Antibody substitutions against a Nocardia immunity protein

The target was a contact-dependent growth inhibition system immunity protein from Nocardia: MTLEDLDGRWPDPGPDATRLVRTVHRLRRKPLASLGTEDLRVLMAQQVGIQFVLPTVIDKLRSTPLASGDFYPGDLLIATLRAMGPNFSAEQRSELRSIVEWVRSHDYDNAPSELWPLVATL

The starting Fv, numbered sequentially along each chain, was: VH: QVQLVQSGAEVKKPGASVKVSCKASGYTFTHHSMHWVRQAPGQGLEWMGRIDPLRGVTKYAPRLQDRVTMTRDTSTSTVYMELSSLRSEDTAVYYCARLSILDDDYWGQGTTVTVSS VL: DVVMTQSPLSLPVTLGQPASISCKSSQSLLLKYGPAPLNWFQQRPGQSPRRLIYEASNRDSGVPDRFSGSGSGTDFTLKISRVEAEDVGVYYCMQDLKVPDTFGQGTRLEIK

Backbone model:
Amino acid sequence: MTLEDLDGRWPDPGPDATRLVRTVHRLRRKPLASLGTEDLRVLMAQQVGIQFVLPTVIDKLRSTPLASGDFYPGDLLIATLRAMGPNFSAEQRSELRSIVEWVRSHDYDNAPSELWPLVATL
Amino acid sequence: QVQLVQSGAEVKKPGASVKVSCKASGYTFTHHSMHWVRQAPGQGLEWMGRIDPLRGVTKYAPRLQDRVTMTRDTSTSTVYMELSSLRSEDTAVYYCARLSILDDDYWGQGTTVTVSS
Amino acid sequence: DVVMTQSPLSLPVTLGQPASISCKSSQSLLLKYGPAPLNWFQQRPGQSPRRLIYEASNRDSGVPDRFSGSGSGTDFTLKISRVEAEDVGVYYCMQDLKVPDTFGQGTRLEIK
Repeated sequence: MTLEDLDGRWPDPGPDATRLVRTVHRLRRKPLASLGTEDLRVLMAQQVGIQFVLPTVIDKLRSTPLASGDFYPGDLLIATLRAMGPNFSAEQRSELRSIVEWVRSHDYDNAPSELWPLVATL
Repeated sequence: QVQLVQSGAEVKKPGASVKVSCKASGYTFTHHSMHWVRQAPGQGLEWMGRIDPLRGVTKYAPRLQDRVTMTRDTSTSTVYMELSSLRSEDTAVYYCARLSILDDDYWGQGTTVTVSS
Repeated sequence: DVVMTQSPLSLPVTLGQPASISCKSSQSLLLKYGPAPLNWFQQRPGQSPRRLIYEASNRDSGVPDRFSGSGSGTDFTLKISRVEAEDVGVYYCMQDLKVPDTFGQGTRLEIK
């Protein structure tokens, strides 16, 4: 089961597509169960397939709040909070808030500095 | 809608243990830490500790940590605080509280524990 | 432990007059980012505590706007712009930056 199966096929990227564009197209054809932390971070940051991958993202953040893709500890959490919008369920928003409060109480010094301006808007 | 309902009053002798329950309703139990705060008669508030119900992780006030144990049962949305080796100075009202910076606070009704010979 | 020191400990006030309660911490509550983790609670006679203010200056839902909090670092203040009869009780500040969380001694507010 891939995002392509769930959200439809996209036209193949052109020969001058950026590395990021090529990466997103590749991730859409990857089994959801095999998406790693960096894969999820890219999809969240690019706002691609959010409604389909968000349960997996939240499961990973529940286990490891500061899960790291390629950039820094907590980069998945940051990307997820920046993508948060009206389409997130009340339960999903509540759980993301609980994850943030956990980080504040147990991992404040290890959290990325850009987390705290985002929290102020929650 | 959020409610924290605590178990009833207890009378104990020195050296015994007491276990107070706090049943939560009206919210997703695992999404908020639960704190325990006590108040001796005529005295101020003393923080005892907190538990994260999702992970079962606890933090205790250092002066109590060798006598206090906090647990939870996610299937019943209930937090427990057990205080052992009771002394007369443990006579207090014990509160559970859901404290959050992203949401309002809620407090249980309090449980009176009396330790007397 | 961070010691929280309140003053005054007893505060008789005439109805309709302002009230001010000071809370000083033994260590700075300054965070690199975000507001200070300083809370104010009210406990009316015979009742459970209720939070009025979180993060130094934010009112909880349903808290009247006559209550305001301010301060940073080590010095914090709770103000009541016009004291009403229902404000009788004990007020506590609390820090939740460092374990153990610690309360001030309480300030008993009474009507003269």

Every structure and outcome here was predicted by computation, and none was measured.

The first mutant, heavy p.His31Tyr/p.Ser33Asp with light p.Gly34Leu, was predicted to bind better than the start and became the incumbent. In CDR-H1, heavy Tyr31 kept the histidine's packing against target Ser94, Glu95 and Ser98, and exchanged a hydrogen bond to Ser94 for bonds to Glu91 and Glu95. Two previously idle positions joined in: heavy Asp33 hydrogen-bonded to target His106, and light Leu34 in CDR-L1 settled against target Arg104, Tyr108 and Trp116, offering nonpolar surface that glycine lacks. Any of the three could have contributed.

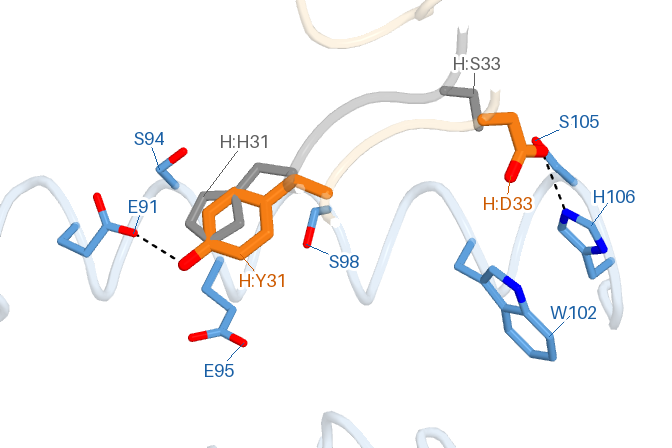
Heavy p.His31Tyr/p.Ser33Asp, old side chains gray and new ones orange, with target Glu91, Ser94, Glu95, Ser98 and His106 in blue. Only one of the repeated predictions is pictured each time, with dashes for its possible hydrogen bonds; some don't hold up in repeat predictions, and the text doesn't count them.

Heavy p.Asp33Val/p.Met34Leu/p.Gly56Asp/p.Val57Glu bound far worse than the incumbent in the prediction, with no reliable pose. Valine could not supply the aspartate's hydrogen bond to target His106, one plausible cause. The other three positions had made no steady contact, though replacing a glycine may have strained CDR-H2.

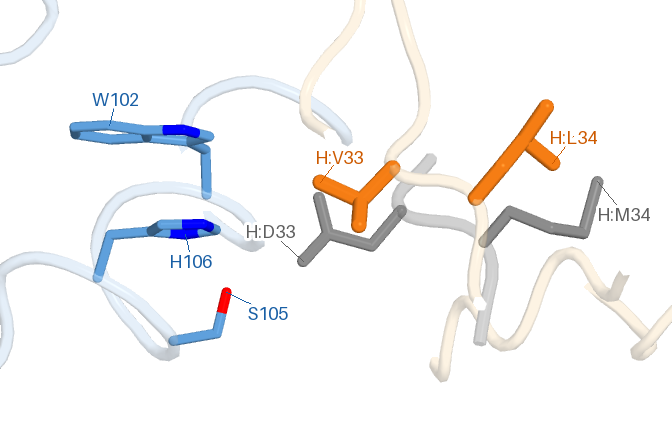
Heavy p.Asp33Val/p.Met34Leu beside target Trp102, Ser105 and His106.

With heavy p.Arg55Phe/p.Ser100Thr, binding was expected to weaken sharply, and the complex could not be modelled with confidence. Heavy Arg55 in CDR-H2 had lain against target Trp102 and hydrogen-bonded to the backbone of Arg62, a bond phenylalanine's side chain cannot make. Heavy Ser100 in CDR-H3 had bonded to target Glu101; threonine kept a hydroxyl, but its methyl may have crowded the site.

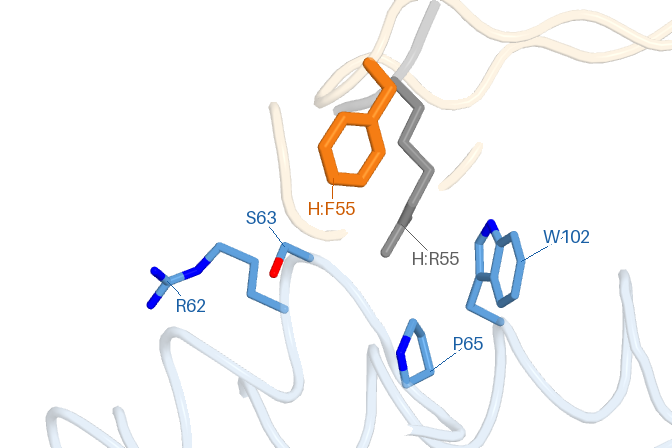
Heavy p.Arg55Phe laid onto the incumbent's pose, with target Arg62 and Trp102.

For heavy p.Arg55Ser/p.Ser100Phe with light p.Leu34Tyr/p.Pro37Asp, the computed verdict was a large loss. No trustworthy pose emerged, and there were several suspects. Serine lacked the arginine's reach toward target Arg62, phenylalanine offered target Glu101 bulk instead of a hydroxyl, and tyrosine may have been too large for light Leu34's niche. Light Pro37 had only grazed target Arg104.

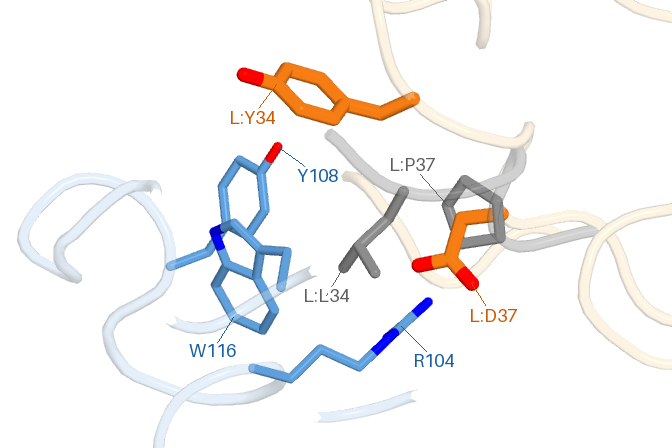
Light p.Leu34Tyr/p.Pro37Asp laid onto the incumbent's pose, with target Arg104, Tyr108 and Trp116.

Heavy p.His32Tyr/p.Ile101Tyr with light p.Leu31Tyr/p.Leu34Phe was called far worse by the prediction, its placement uncertain. Heavy His32 had merely brushed target Glu101, but the three aliphatic residues had together covered target Arg104, Tyr108 and Trp116. Replacing them all with rigid rings may have overfilled that patch.

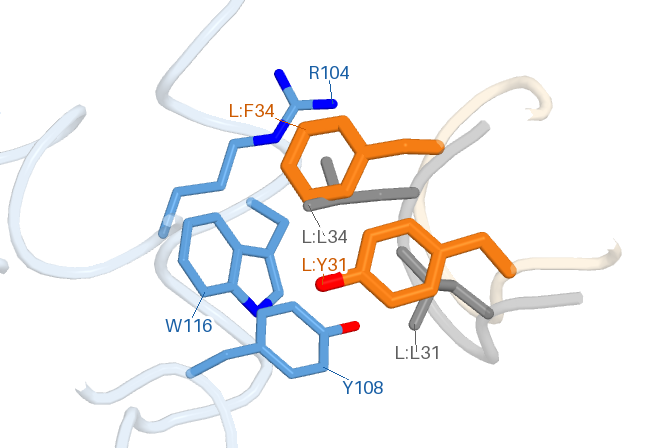
Light p.Leu31Tyr/p.Leu34Phe with target Arg104, Tyr108 and Trp116.

Carrying light p.Tyr33Val/p.Pro37Ile/p.Asp96Asn, the antibody was predicted to bind less readily. Light Tyr33 had spanned target Tyr108, Ser113 and Trp116, with its backbone hydrogen-bonded to Tyr108; valine retained only Trp116. Light Ile37 gained packing against target Arg104, while light Asn96 lost the aspartate's marginal contact with it. Losing the broad aromatic ring seemed the likeliest cost.

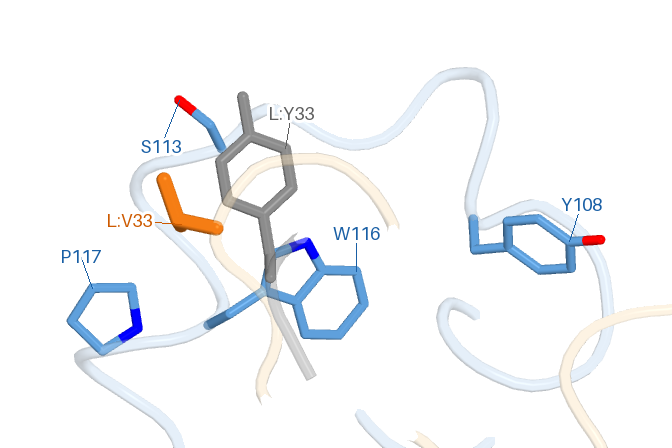
Light p.Tyr33Val with target Tyr108, Ser113 and Trp116.

Heavy p.Tyr31Arg/p.Ser100Glu with light p.Leu31Val/p.Tyr33Arg was predicted to leave the antibody far less able to bind, and gave no dependable pose. It removed two well-packed tyrosines and shortened the leucine against target Tyr108. It also put a carboxylate where heavy Ser100 had met target Glu101, probably inviting repulsion.

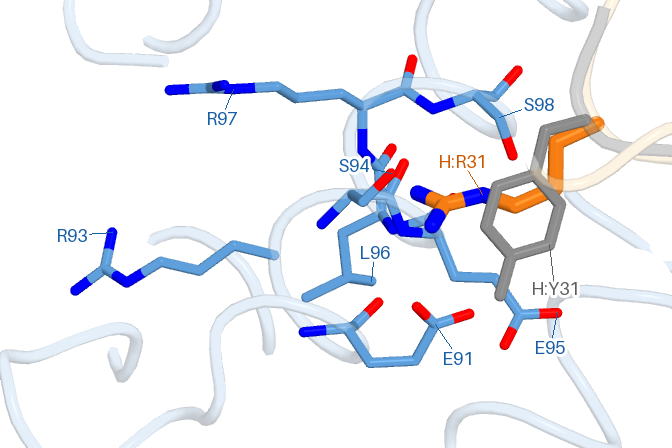
Heavy p.Tyr31Arg laid onto the incumbent's pose, with target Glu91, Ser94, Glu95 and Ser98.

Heavy p.Arg50Trp/p.Leu54Arg/p.Leu99Pro bound far worse as modelled, without a settled orientation. Heavy Leu54 had rested against target Arg62, so arginine there would have paired like charges. Heavy Arg50 and Leu99 had been peripheral, but tryptophan's bulk or proline's constrained backbone could have distorted their loops.

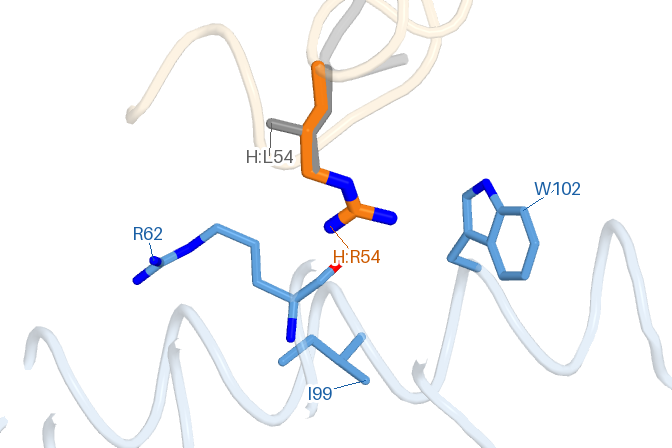
Heavy p.Leu54Arg with target Arg62, Ile99 and Trp102.

When heavy p.Arg55Asn and light p.Leu31Met were applied, binding was expected to weaken greatly, and again no pose was convincing. Asparagine was probably too short both to reach the backbone of target Arg62 and to cover Trp102. Methionine against target Tyr108 looked the milder substitution, though this mutant could not separate them.

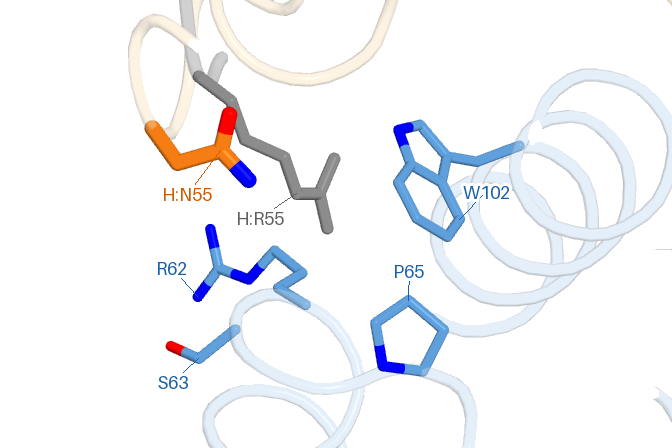
Heavy p.Arg55Asn with target Arg62, Ser63, Pro65 and Trp102.

For heavy p.Val57Glu/p.Ile101Val with light p.Leu31Met/p.Asp101Tyr, the computed verdict was a gain, making it the incumbent. Heavy Val101 preserved the isoleucine's backbone bond to target Glu101 and its packing against Arg104, and light Met31 stayed on target Tyr108. Heavy Glu57 and light Tyr101 newly grazed target Trp102 and Ser105, respectively. Heavy Leu102 gained packing against target Glu101, while heavy Tyr31 lost its packing against target Glu91. These small shifts did not clearly explain the gain. The tolerance of methionine here did point to heavy p.Arg55Asn as the previous mutant's problem.

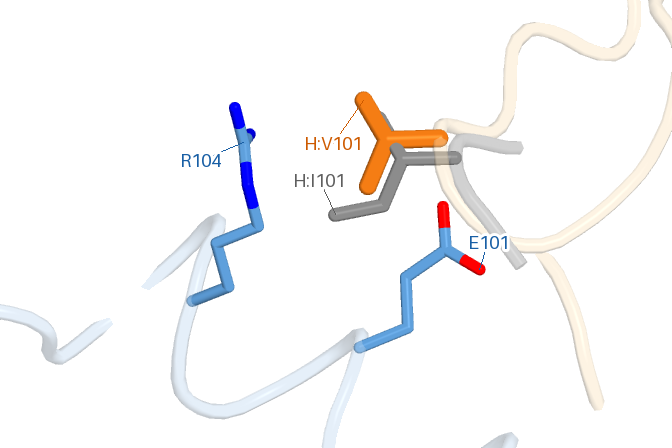
Heavy p.Ile101Val with target Glu101 and Arg104.

Heavy p.Asp33Ala/p.Met34Leu/p.Asp104Pro with light p.Met31Leu drew a prediction of worse binding. Alanine gave up the aspartate's hydrogen bond and packing with target His106, the most direct explanation. Heavy positions 34 and 104 still made no steady contact, and the restored light Leu31 covered target Tyr108. Among other rearrangements, heavy Arg50 shifted its hydrogen bond from target Ser105 to His106, and heavy Ser100 lost its bond to target Glu101.

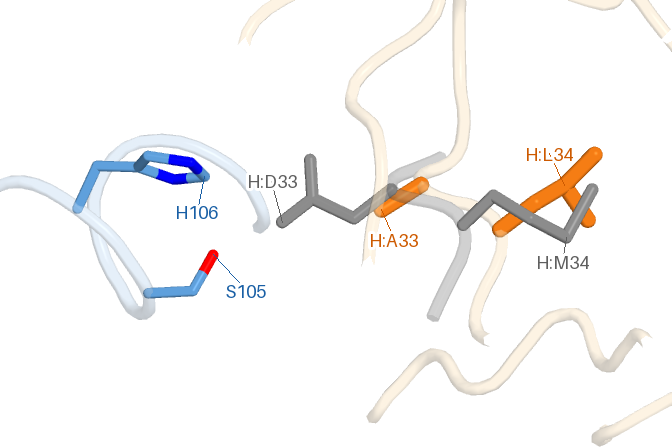
Heavy p.Asp33Ala/p.Met34Leu with target Ser105 and His106.

Carrying heavy p.His32Asn/p.Leu102His, the antibody was predicted to bind far less readily and could not be placed reliably. Heavy Leu102 in CDR-H3 had packed against target Arg97 and Glu101, whose aliphatic stretches may suit leucine better than a polar ring. Heavy His32 had offered little contact to lose, though it might have supported its loop.

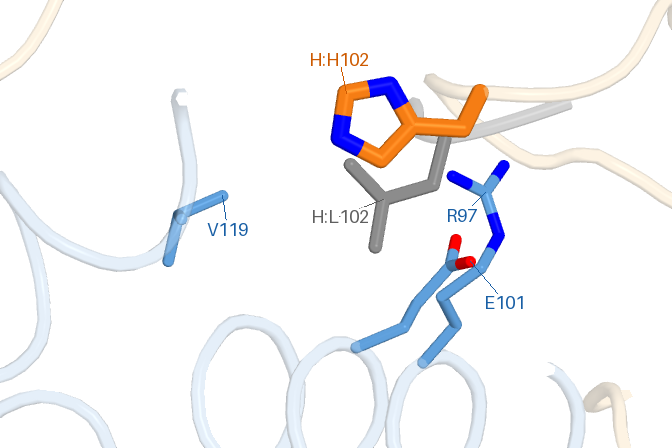
Heavy p.Leu102His laid onto the incumbent's pose, with target Arg97, Glu101 and Val119.

Heavy p.Asp33Asn/p.Leu99Arg/p.Leu102Lys with light p.Glu55Trp was expected to leave the antibody much less able to bind, and yielded no credible pose. Tryptophan could not replace the salt bridge from light Glu55 in CDR-L2 to target Arg104, and lysine brought positive charge toward target Arg97. All four substitutions made the antibody more positive, plausibly a poor match for those arginines.

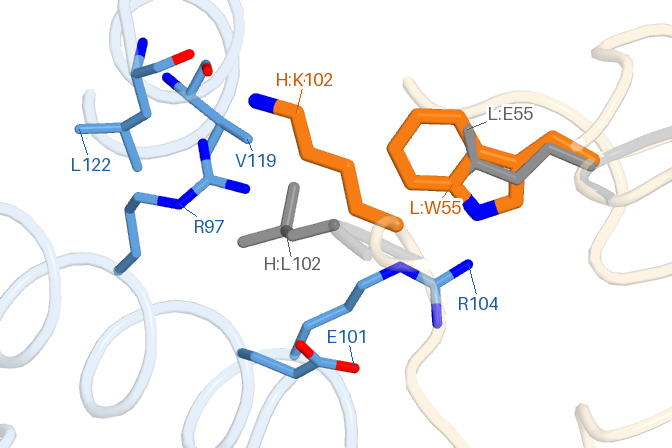
Heavy p.Leu102Lys and light p.Glu55Trp laid onto the incumbent's pose, with target Arg97, Glu101 and Arg104.

Heavy p.Asp52Ile/p.Ser100Gly bound far worse by prediction, leaving the geometry unresolved. Heavy Asp52 had hydrogen-bonded to target Trp102, and heavy Ser100 to target Glu101. Neither replacement had a polar side chain, and glycine may also have loosened CDR-H3.

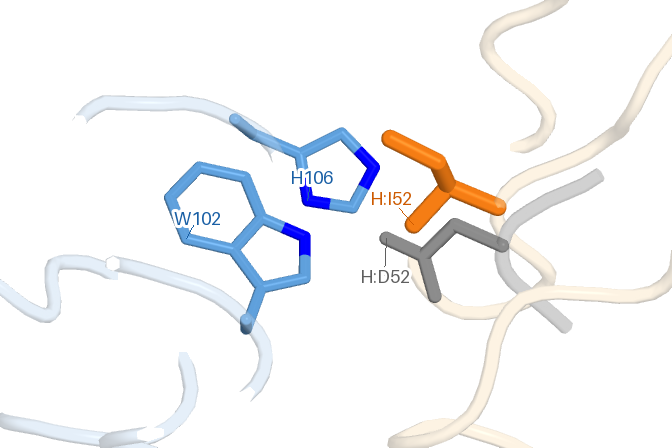
Heavy p.Asp52Ile with target Trp102 and His106.

With heavy p.Asp105Pro and light p.Leu30Asp, binding was expected to strengthen, and this mutant became the incumbent. Neither position made steady target contact before or after. However, heavy Leu102 gained packing against target Val100 and a backbone bond to Glu101, while heavy Ser100 traded its bond to that glutamate for packing. Proline may have steadied CDR-H3, but its effect was not isolated.

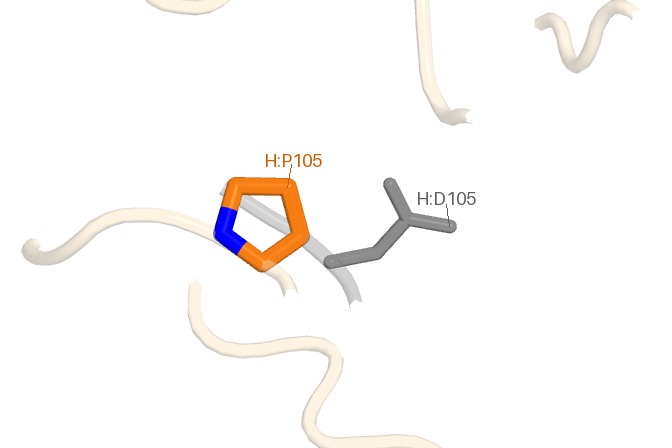
Heavy p.Asp105Pro, with no target residue close enough to draw.

This last incumbent was the best overall, predicted to bind far better than the start and with a confidently modelled interface. It carried heavy p.His31Tyr/p.Ser33Asp/p.Val57Glu/p.Ile101Val/p.Asp105Pro and light p.Leu30Asp/p.Leu31Met/p.Gly34Leu/p.Asp101Tyr.

Its sequence was: VH: QVQLVQSGAEVKKPGASVKVSCKASGYTFTYHDMHWVRQAPGQGLEWMGRIDPLRGETKYAPRLQDRVTMTRDTSTSTVYMELSSLRSEDTAVYYCARLSVLDDPYWGQGTTVTVSS VL: DVVMTQSPLSLPVTLGQPASISCKSSQSLDMKYLPAPLNWFQQRPGQSPRRLIYEASNRDSGVPDRFSGSGSGTDFTLKISRVEAEDVGVYYCMQDLKVPYTFGQGTRLEIK

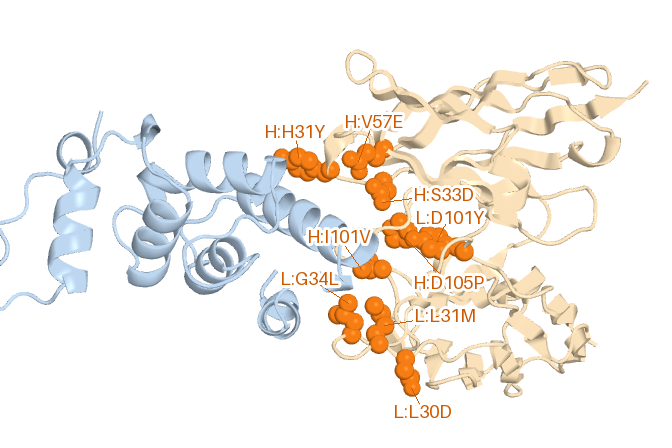
The final complex, target pale blue and antibody pale orange, with side chains that differ from the start as orange spheres.

Along the target's helical stretch from Glu91 to His106, the predictions favored side chains that both packed and hydrogen-bonded: heavy Tyr31 at target Glu91 and Glu95, and heavy Asp33 and Arg50 around target His106. They favored heavy Asp52 as a hydrogen-bond partner for target Trp102, with nonpolar heavy Leu54 and long heavy Arg55 reaching target Arg62. In CDR-H3, they preferred a small serine at heavy 100 and aliphatic residues at heavy 101 and 102, whose backbones held target Glu101. Acidic heavy Asp103 and light Glu55 paired with target Arg97 and Arg104, respectively. Around target Tyr108 and Trp116, the preference was for methionine or leucine at light 31, tyrosine at light 33 and leucine at light 34.

The predictions disfavored mutants that stripped these polar partners, put positive charge near the target's arginines, replaced the well-packed tyrosines, or swapped snug aliphatic residues for rings. Because every mutant combined substitutions, each single-position preference remained an inference.